Scientist: The target is a bacterial transcriptional regulator, and the binder is a 92-residue minibinder.

Target sequence: MDAVLIAKERTSLSEDAFYEIVVWQVPSPVPGSGHRFKYRLALVVRGECVLRYDNERGKGDHRHIGEREEPFAFTTLEALLTAFERDMERMLA

Starting binder, the first template: MREAIKRKVDEALRDYAKRKGIKLPFSISDFKFESPASLSINIPGGGEKRYVVRVKVLFDEKGKVSEALVRVAEEGKPRALDQEVIDMSKYQ

In silico complex, binder last:
């Protein structure tokens, strides 16, 4: 199969906050991840990216919360999106 | 191809609404593609609240629709009110 753009979404949460979601379903496993979803999820608050999940640069599945970077255990796209949503809720609380 | 996806999503979303016991006042023409494989629809809620239903379609190795991820959220809220993965093999 060819690569498919599953999601491309930019959503305003407030005047100062928005998130972006880009997800591809790819024909070969993403380098470093071992599964076939290539993604970038980002929360931007007052012009600063304060939360990001991505696996596009060969480092495997990982997330950035503020200044911290750590590996993230991918299971399903639903679980990825749920984790991102929960982190966004916490960051905006 | 897009029309076939739209018809399958419409059928799946109607079944989803029945199973959840909720009314989703939409027609198939209200769907907007946000990407080749994701659709959205805005649904008026009570009062000033508005909801967005987003459906992301996933494919098997042969390029056929295999699953759909449904997400129901209130506009402006980061966390979905409900999410479900639907097996799409039963929609043809």
């Amino acid at each position: 199969m060819d690569a498919v753009l599953i999601a491309k979404e930019r959503t305003s949460l407030s005047e100062d906050a928005f998130y972006e979601i880009v997800v591809w379903q790819v024909p070969s496993p993403v380098p470093g991840s071992g599964h076939r979803f290539k993604y970038r999820l980002a929360l931007v608050v007052r012009g600063e990216c304060v939360l990001r999940y991505d696996n596009e640069r060969g480092k495997g599945d990982h997330r950035h919360i503020g200044e911290r970077e750590e590996p993230f255990a991918f299971t399903t796209l639903e679980a990825l999106l749920t984790a991102f949503e929960r982190d966004m809720e916490r960051m905006l609380a | 191809m897009r029309e076939a996806i739209k018809r399958k999503v419409d059928e799946a979303l109607r079944d989803y609404a029945k199973r959840k016991g909720i009314k989703l006042p939409f027609s198939i023409s209200d769907f907007k593609f946000e990407s080749p494989a994701s659709l959205s629809i805005n649904i008026p809620g009570g009062g000033e609240k508005r909801y967005v239903v987003r459906v992301k379609v996933l494919f098997d190795e042969k390029g056929k629709v295999s699953e759909a991820l449904v997400r129901v959220a209130e506009e402006g809220k980061p966390r979905a009110l409900d999410q479900e993965v639907i097996d799409m093999s039963k929609y043809q």

The structures here are computed, and so is every change in binding: these are predictions, not measurements.

Scientist: The first mutant carries A80K. Ala80 sits in a binder loop, where its backbone hydrogen-bonds to the target's Glu85. True or false: compared with the template, this edit changes binding very little?

Colleague: False; binding is predicted to deteriorate by a wide margin, so the template stays. Yet Lys80 keeps the backbone bond and adds a salt bridge to Glu85 and a hydrogen bond to Thr82. Far from the edit, the binder's Ser35 loses its packing against the target's Ala7. The contacts don't explain so large a drop.

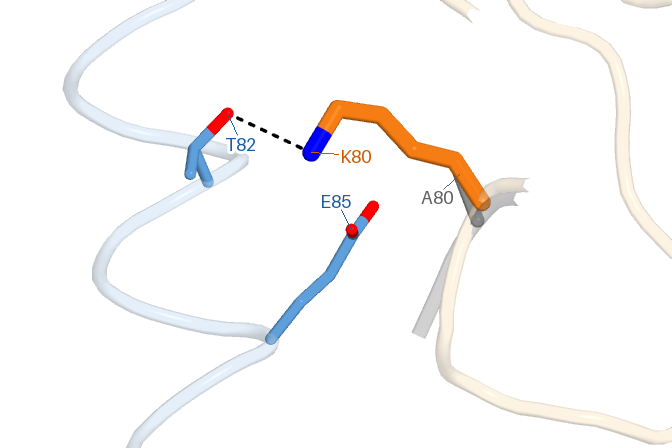
A80K, with the old side chain in gray, the new one in orange, and the target's Thr82 and Glu85 in blue. Here and below, any dashes link polar atoms that lie close in one sampled model; only those that persist from model to model count as bonds in the text.

Scientist: Next, A37F with F59H. Ala37, in a loop, rests against the target's Ile6. Phe59, on a strand, lies against Val4 and Ile6, and its backbone hydrogen-bonds to Gln25. Does the pair favour or disfavour binding?

Colleague: It disfavours binding strongly, by prediction, and is not carried forward. Phe37 finds no lasting contact, and His59 keeps Val4 and the backbone bond but loses Ile6. Histidine is more polar than phenylalanine, so it probably suits this greasy patch less well. The pair can't be split, so neither edit takes the blame alone.

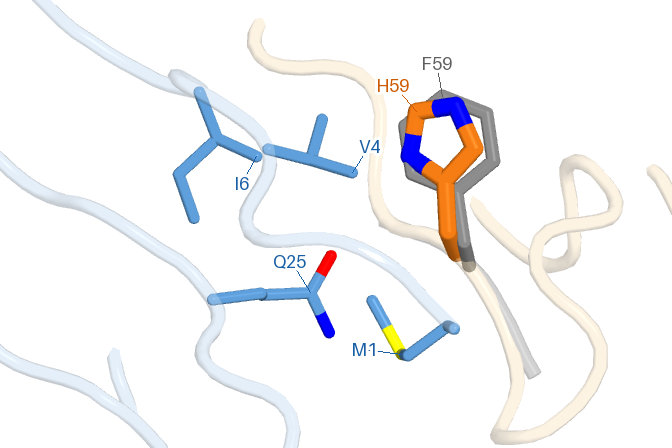
F59H, with the target's Met1, Val4, Ile6 and Gln25.

Scientist: Then K56Y with K77R. Lys56, on a strand, packs against the target's Ile6, Ala7 and Leu81 and forms a salt bridge with Glu9. Lys77, in a loop, only grazes Leu13. Should these go into the affinity-maturation round?

Colleague: Optional; predicted binding is about the same, and the template stays. Tyr56 still covers Ile6 and Ala7, but gives up Leu81 and trades the salt bridge for a hydrogen bond to Glu9. Arg77 grazes Leu13 just as lysine did. The likely reading is that tyrosine's gains and losses roughly cancel.

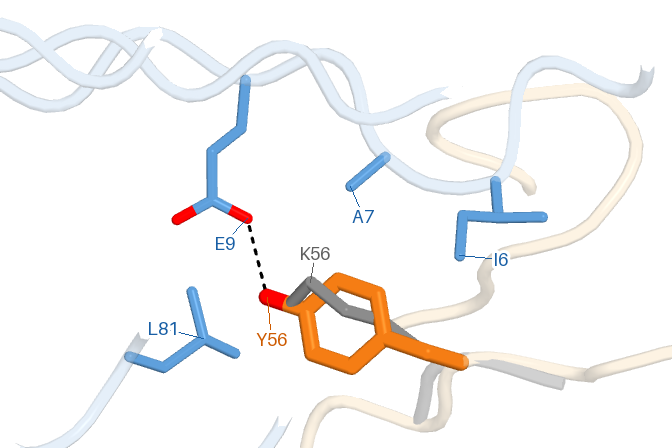
K56Y, with the target's Ile6, Ala7, Glu9 and Leu81.

Scientist: Now E34Y with K77I. Glu34, on a strand, sits near the target's Glu9, two like charges together. Lys77 again just grazes Leu13. True or false: binding changes very little?

Colleague: False; it is predicted to deteriorate badly, and the template is unchanged. Removing a like charge might have been expected to help, but the model can't settle on how this mutant docks. That leaves no contacts to explain the result, and no way to say which edit matters more.

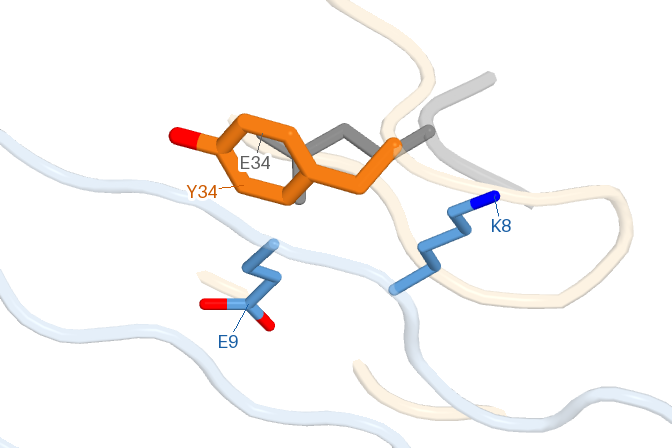
E34Y, with the target's Lys8 and Glu9.

Scientist: A single edit this time, A37I, at the loop alanine that rests against the target's Ile6. Does it favour or disfavour binding?

Colleague: It disfavours binding, with a large predicted loss, and is dropped. Ile37 makes no steady contact. Its neighbours suffer too: Ser35 and Ser38 lose their side-chain hydrogen bonds to the backbone of Ile6, and Ser35 no longer reaches Ala7. The probable cause is size, with the bulkier side chain not fitting where alanine does.

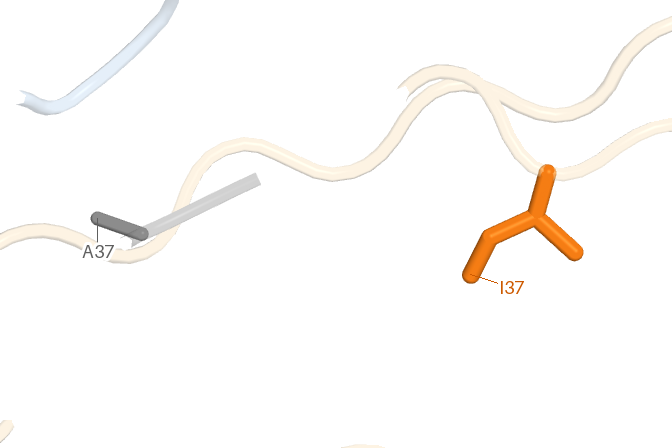
A37I, with the old binder laid onto the new pose; no target residue is close enough to be drawn.

Scientist: S29D with S35T. Ser29 is in a loop and touches nothing on the target. Ser35, on a strand, hydrogen-bonds through its side chain to the backbone of Leu5 and Ile6 and packs against Leu5 and Ala7. Should these go into the affinity-maturation round?

Colleague: Yes; the pair is predicted to improve binding, and this mutant becomes the template. Thr35 keeps the bond to Leu5's backbone, though not the one to Ile6, and now packs against Lys8 as well as Leu5 and Ala7. Pro36 loses Leu5. Threonine's extra methyl group may account for the wider packing. Asp29 still touches nothing, but its share is untested.

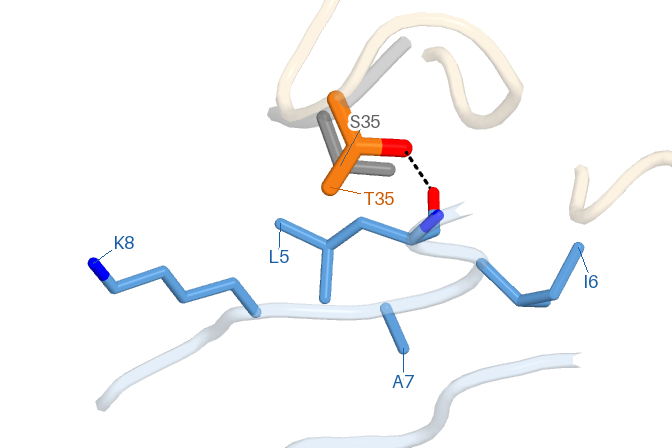
S35T, with the target's Leu5, Ile6, Ala7 and Lys8.

Scientist: On that template, K56Y returns, now with Q83L. Lys56 packs against the target's Ala7 and Leu81 and pairs with Glu9. Gln83, on a strand, hydrogen-bonds to Glu78 and Thr82 and packs against Glu78. True or false: binding changes very little?

Colleague: False; binding is predicted to improve, and both edits join the template. Tyr56 packs against Ile6 and Ala7 and hydrogen-bonds to Glu9, while Leu83 keeps only its packing against Glu78. Around them, Thr35 regains its bond to Ile6's backbone and Leu58 reaches Leu77, though Arg54 loses a hydrogen bond to Thr11. Better packing may outweigh the lost polar contacts, but the two edits aren't separated.

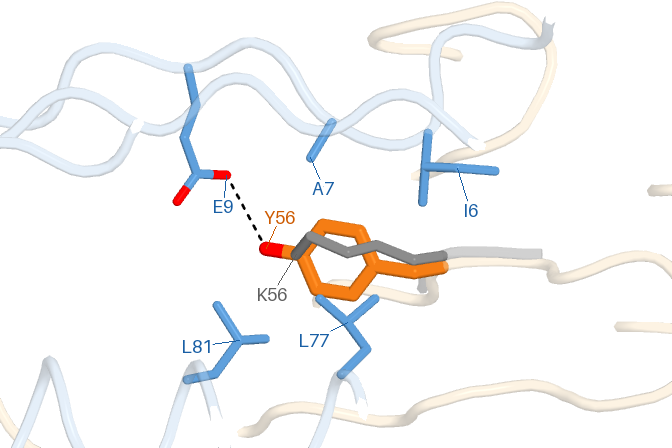
K56Y, with the target's Ile6, Ala7, Glu9, Leu77 and Leu81.

Scientist: What about going back at two positions, T35S with L83Q? Thr35 now bonds to the backbone of Leu5 and Ile6 and packs against Leu5, Ile6, Ala7 and Lys8. Leu83 packs against Glu78. Does this favour or disfavour binding?

Colleague: It disfavours binding, by prediction, and the template holds. Ser35 keeps both backbone bonds but packs only against Leu5. Gln83 gains a hydrogen bond to Thr82 and loses Glu78. Serine is smaller, which probably explains the thinner packing at 35, but the loss belongs to the pair.

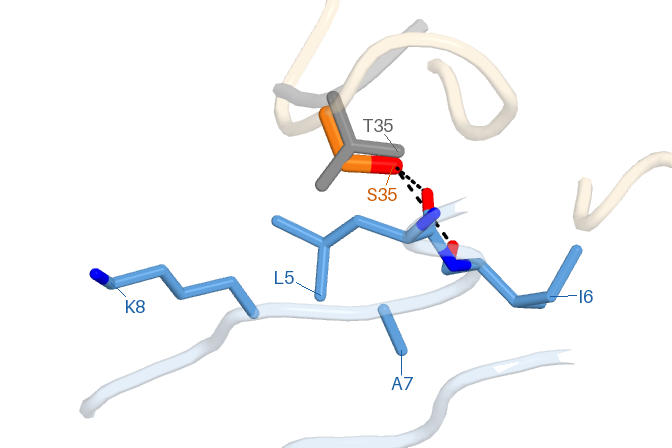
T35S, with the target's Leu5, Ile6, Ala7 and Lys8.

Scientist: G76L with A80R, both in loops. Gly76 just brushes the target's Ser12 and Leu13, and Ala80 has its backbone bond to Glu85. Should they go into the affinity-maturation round?

Colleague: No; they are predicted to weaken binding, so the template stays. On paper the contacts look richer. Leu76 packs against Ser12 and Leu13, and Arg80 forms a salt bridge with Glu85 and a hydrogen bond to Thr82. The backbone bond to Glu85 is gone, but A80K keeps that bond and still does badly, so the contacts don't settle the matter.

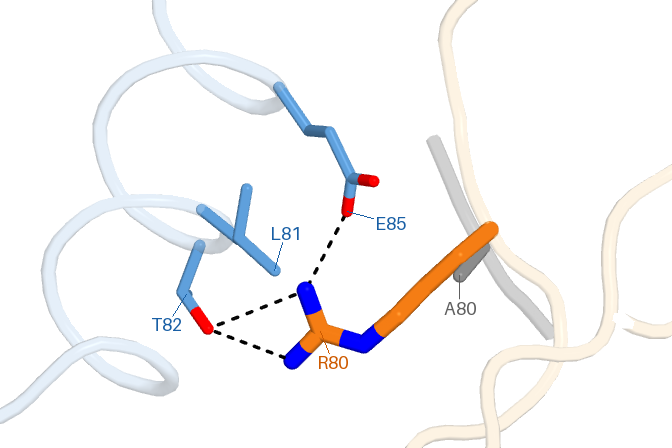
A80R, with the target's Leu81, Thr82 and Glu85.

Scientist: P78R with R79Q, in the same loop. Pro78 packs against the target's Leu13, Met88, Glu89 and Leu92. Arg79 packs against Glu89 and forms a salt bridge with it. True or false: little change?

Colleague: False; binding is predicted to deteriorate sharply, and neither edit is kept. Arg78 covers the same four residues as proline did. Gln79 merely skims Glu85 and Glu89, and the salt bridge is lost. Neutral glutamine can't replace arginine's charge beside an acidic residue, which is a likely part of the loss, though the edits come together.

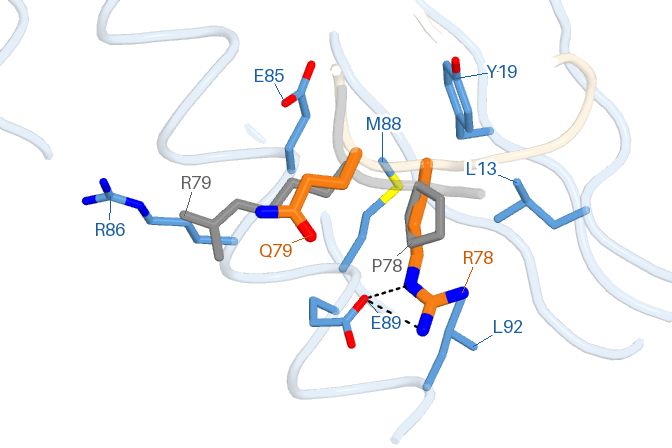
P78R and R79Q, with the target's Leu13, Tyr19, Glu85, Arg86, Met88, Glu89 and Leu92.

Scientist: Another double reversal, T35S with Y56K. Thr35 has its two backbone bonds and broad packing, and Tyr56 packs against Ile6 and Ala7 and hydrogen-bonds to Glu9. Favourable or not?

Colleague: It disfavours binding, by prediction, and the template stands. Lys56 keeps the packing and recovers the salt bridge to Glu9, and Arg54 regains its bond to Thr11. Ser35, however, packs only against Leu5. The smaller side chain at 35 is a plausible culprit, since T35S also appears in the other weakened reversal, but it is never tested alone.

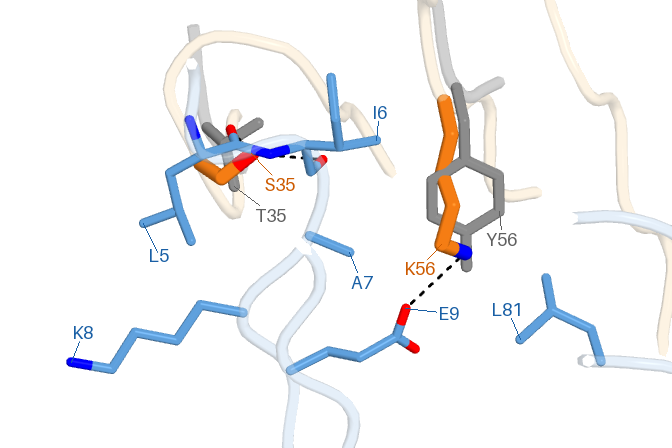
T35S and Y56K, with the target's Leu5, Ile6, Ala7, Lys8, Glu9 and Leu81.

Scientist: R71L with R79N. Arg71, on a strand, forms a salt bridge with the target's Glu85, and Arg79 forms one with Glu89. Should these go into the affinity-maturation round?

Colleague: No; the pair is predicted to undermine binding severely, and the template is unchanged. Leu71 only skims Leu81, and Asn79 packs against Glu85 without a salt bridge. Pro78 also loses Glu89. Two positive charges facing acidic residues disappear together, which probably accounts for much of the damage.

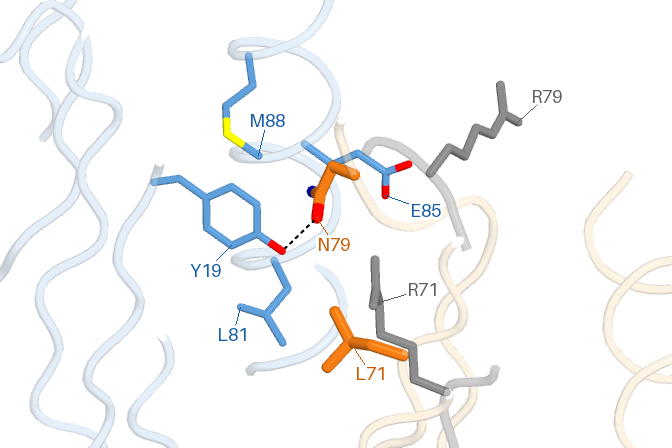
R79N and R71L, with the old binder laid onto the new pose and the target's Tyr19, Leu81, Glu85 and Met88.

Scientist: A single edit, A73N. Ala73 is on a strand and makes no steady contact with the target. True or false: binding changes very little?

Colleague: False; binding is predicted to improve, and A73N joins the template. Asn73 itself only brushes Tyr19 and Glu85. The clearer change is at Arg71, which adds a salt bridge to Glu9 and a hydrogen bond to Tyr19. A polar side chain may suit this polar neighbourhood, but that is tentative: Arg71 gains the same contacts in the weaker G76L and A80R mutant.

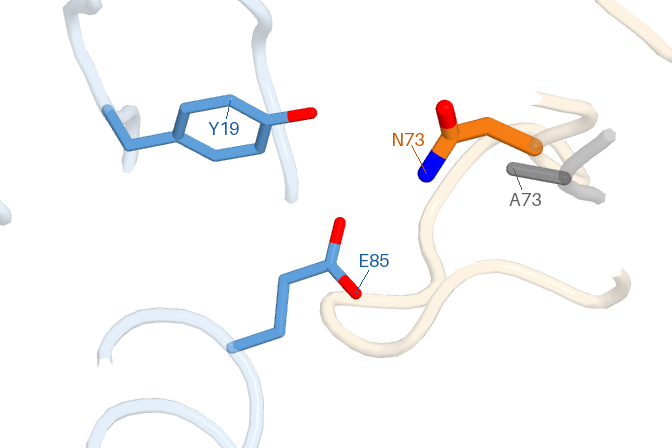
A73N, with the target's Tyr19 and Glu85.

Scientist: A37H with F59G. Ala37 rests against the target's Ile6. Phe59 packs against Met1, Val4 and Ile6, with its backbone bonded to Gln25. Does the pair favour or disfavour binding?

Colleague: It disfavours binding, with a large predicted loss, so the template stays. The docking can't be modelled with confidence, so there are no new contacts to read. Glycine has no side chain to fill phenylalanine's place, which likely contributes, but the edit at 37 is mixed in.

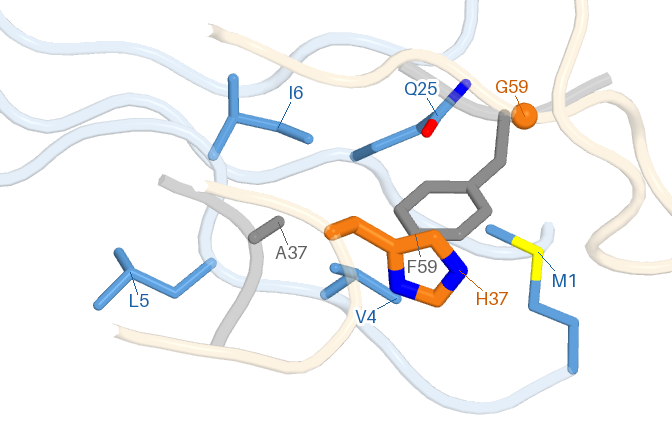
F59G and A37H, with the target's Met1, Val4, Leu5, Ile6 and Gln25.

Scientist: E61I with R79E. Glu61, in a loop, packs against the target's Arg36. Arg79 packs against Arg86 and Glu89 and forms a salt bridge with Glu89. Should they go into the affinity-maturation round?

Colleague: No; binding is predicted to suffer badly, and both are left out. Again the model gives no dependable pose. Glu79 would put a negative charge where arginine meets Glu89, so repulsion is a reasonable suspicion, but E61I could contribute too.

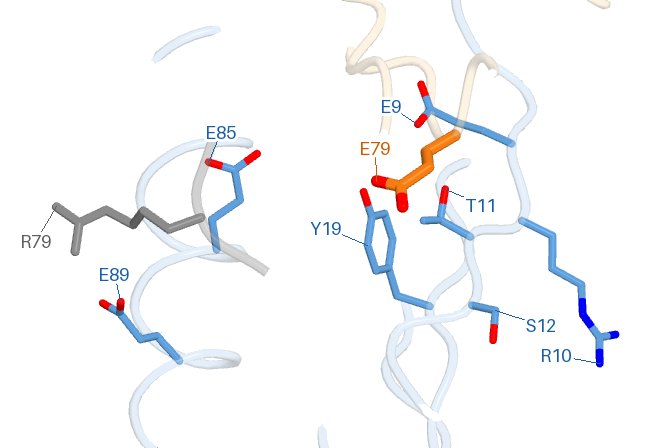
R79E, with the variant laid onto the earlier design's pose and the target's Glu9, Arg10, Thr11, Ser12, Tyr19, Glu85 and Glu89.

Scientist: And L58V, alone. Leu58, on a strand, packs against the target's Ile6, Phe37 and Leu77. True or false: it changes binding very little?

Colleague: True; predicted binding is about the same, and the template keeps its leucine. Val58 still packs against Ile6 and Phe37 but loses Leu77, and Glu61 loses Arg36. Valine is shorter but equally greasy, which may be why so little changes.

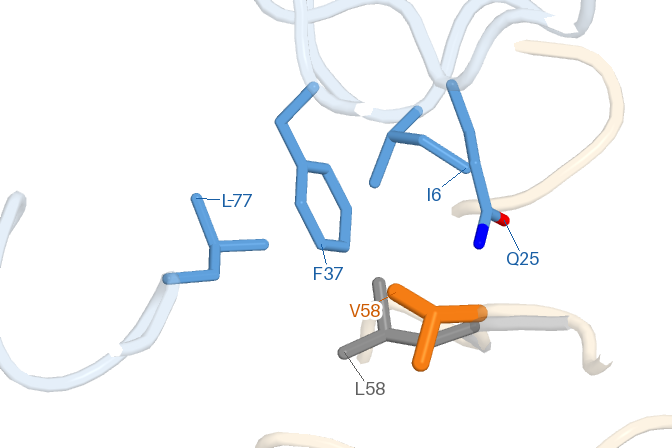
L58V, with the target's Ile6, Gln25, Phe37 and Leu77.

Scientist: So which design is the overall best?

Colleague: The template that emerges from A73N. It carries S29D, S35T, K56Y, A73N and Q83L, and is predicted to bind far better than the start.

Final binder: MREAIKRKVDEALRDYAKRKGIKLPFSIDDFKFETPASLSINIPGGGEKRYVVRVYVLFDEKGKVSEALVRVNEEGKPRALDLEVIDMSKYQ

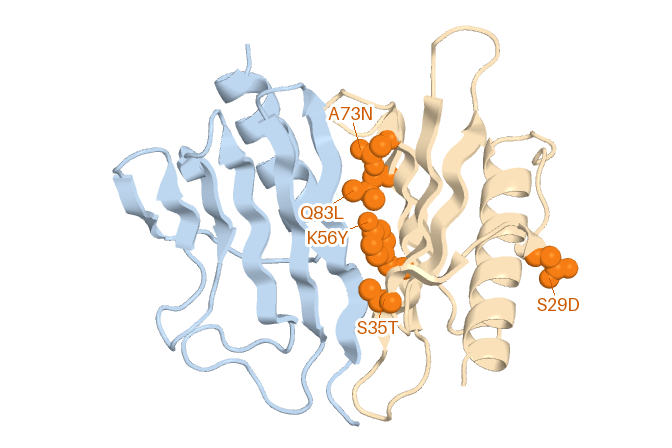
The whole final complex, with the target in pale blue, the binder in pale orange, and the side chains that differ from the start as orange spheres.

Scientist: What does this target want from a binder?

Colleague: The predictions favor two kinds of surface. Against the target's first strand, around Val4 to Ala7, they favor snug, mostly greasy contact. Position 37 should stay a small alanine: isoleucine alone is costly there, and phenylalanine and histidine fail in pairs. Phenylalanine at 59 looks worth keeping, though both replacements came with edits at 37. Threonine at 35 looks better than serine, always in combination. Position 58 accepts leucine or valine.

Against the acidic residues Glu9, Glu85 and Glu89, they favor positive charge at 71 and 79. Every replacement of Arg79, whether neutral or acidic, falls in a much weaker pair. Tyrosine at 56 can stand in for lysine by hydrogen-bonding to Glu9, and asparagine at 73 helps on its own. Leucine at 83 is less certain, since it is only ever tested in pairs.

Scientist: And what should be avoided?

Colleague: Bulk at 37, loss of the arginine at 79, and the assumption that more charge is always better. Lysine at 80 gains a salt bridge and is still predicted to bind far worse; arginine there also loses, though alongside G76L. Alanine is the safer choice.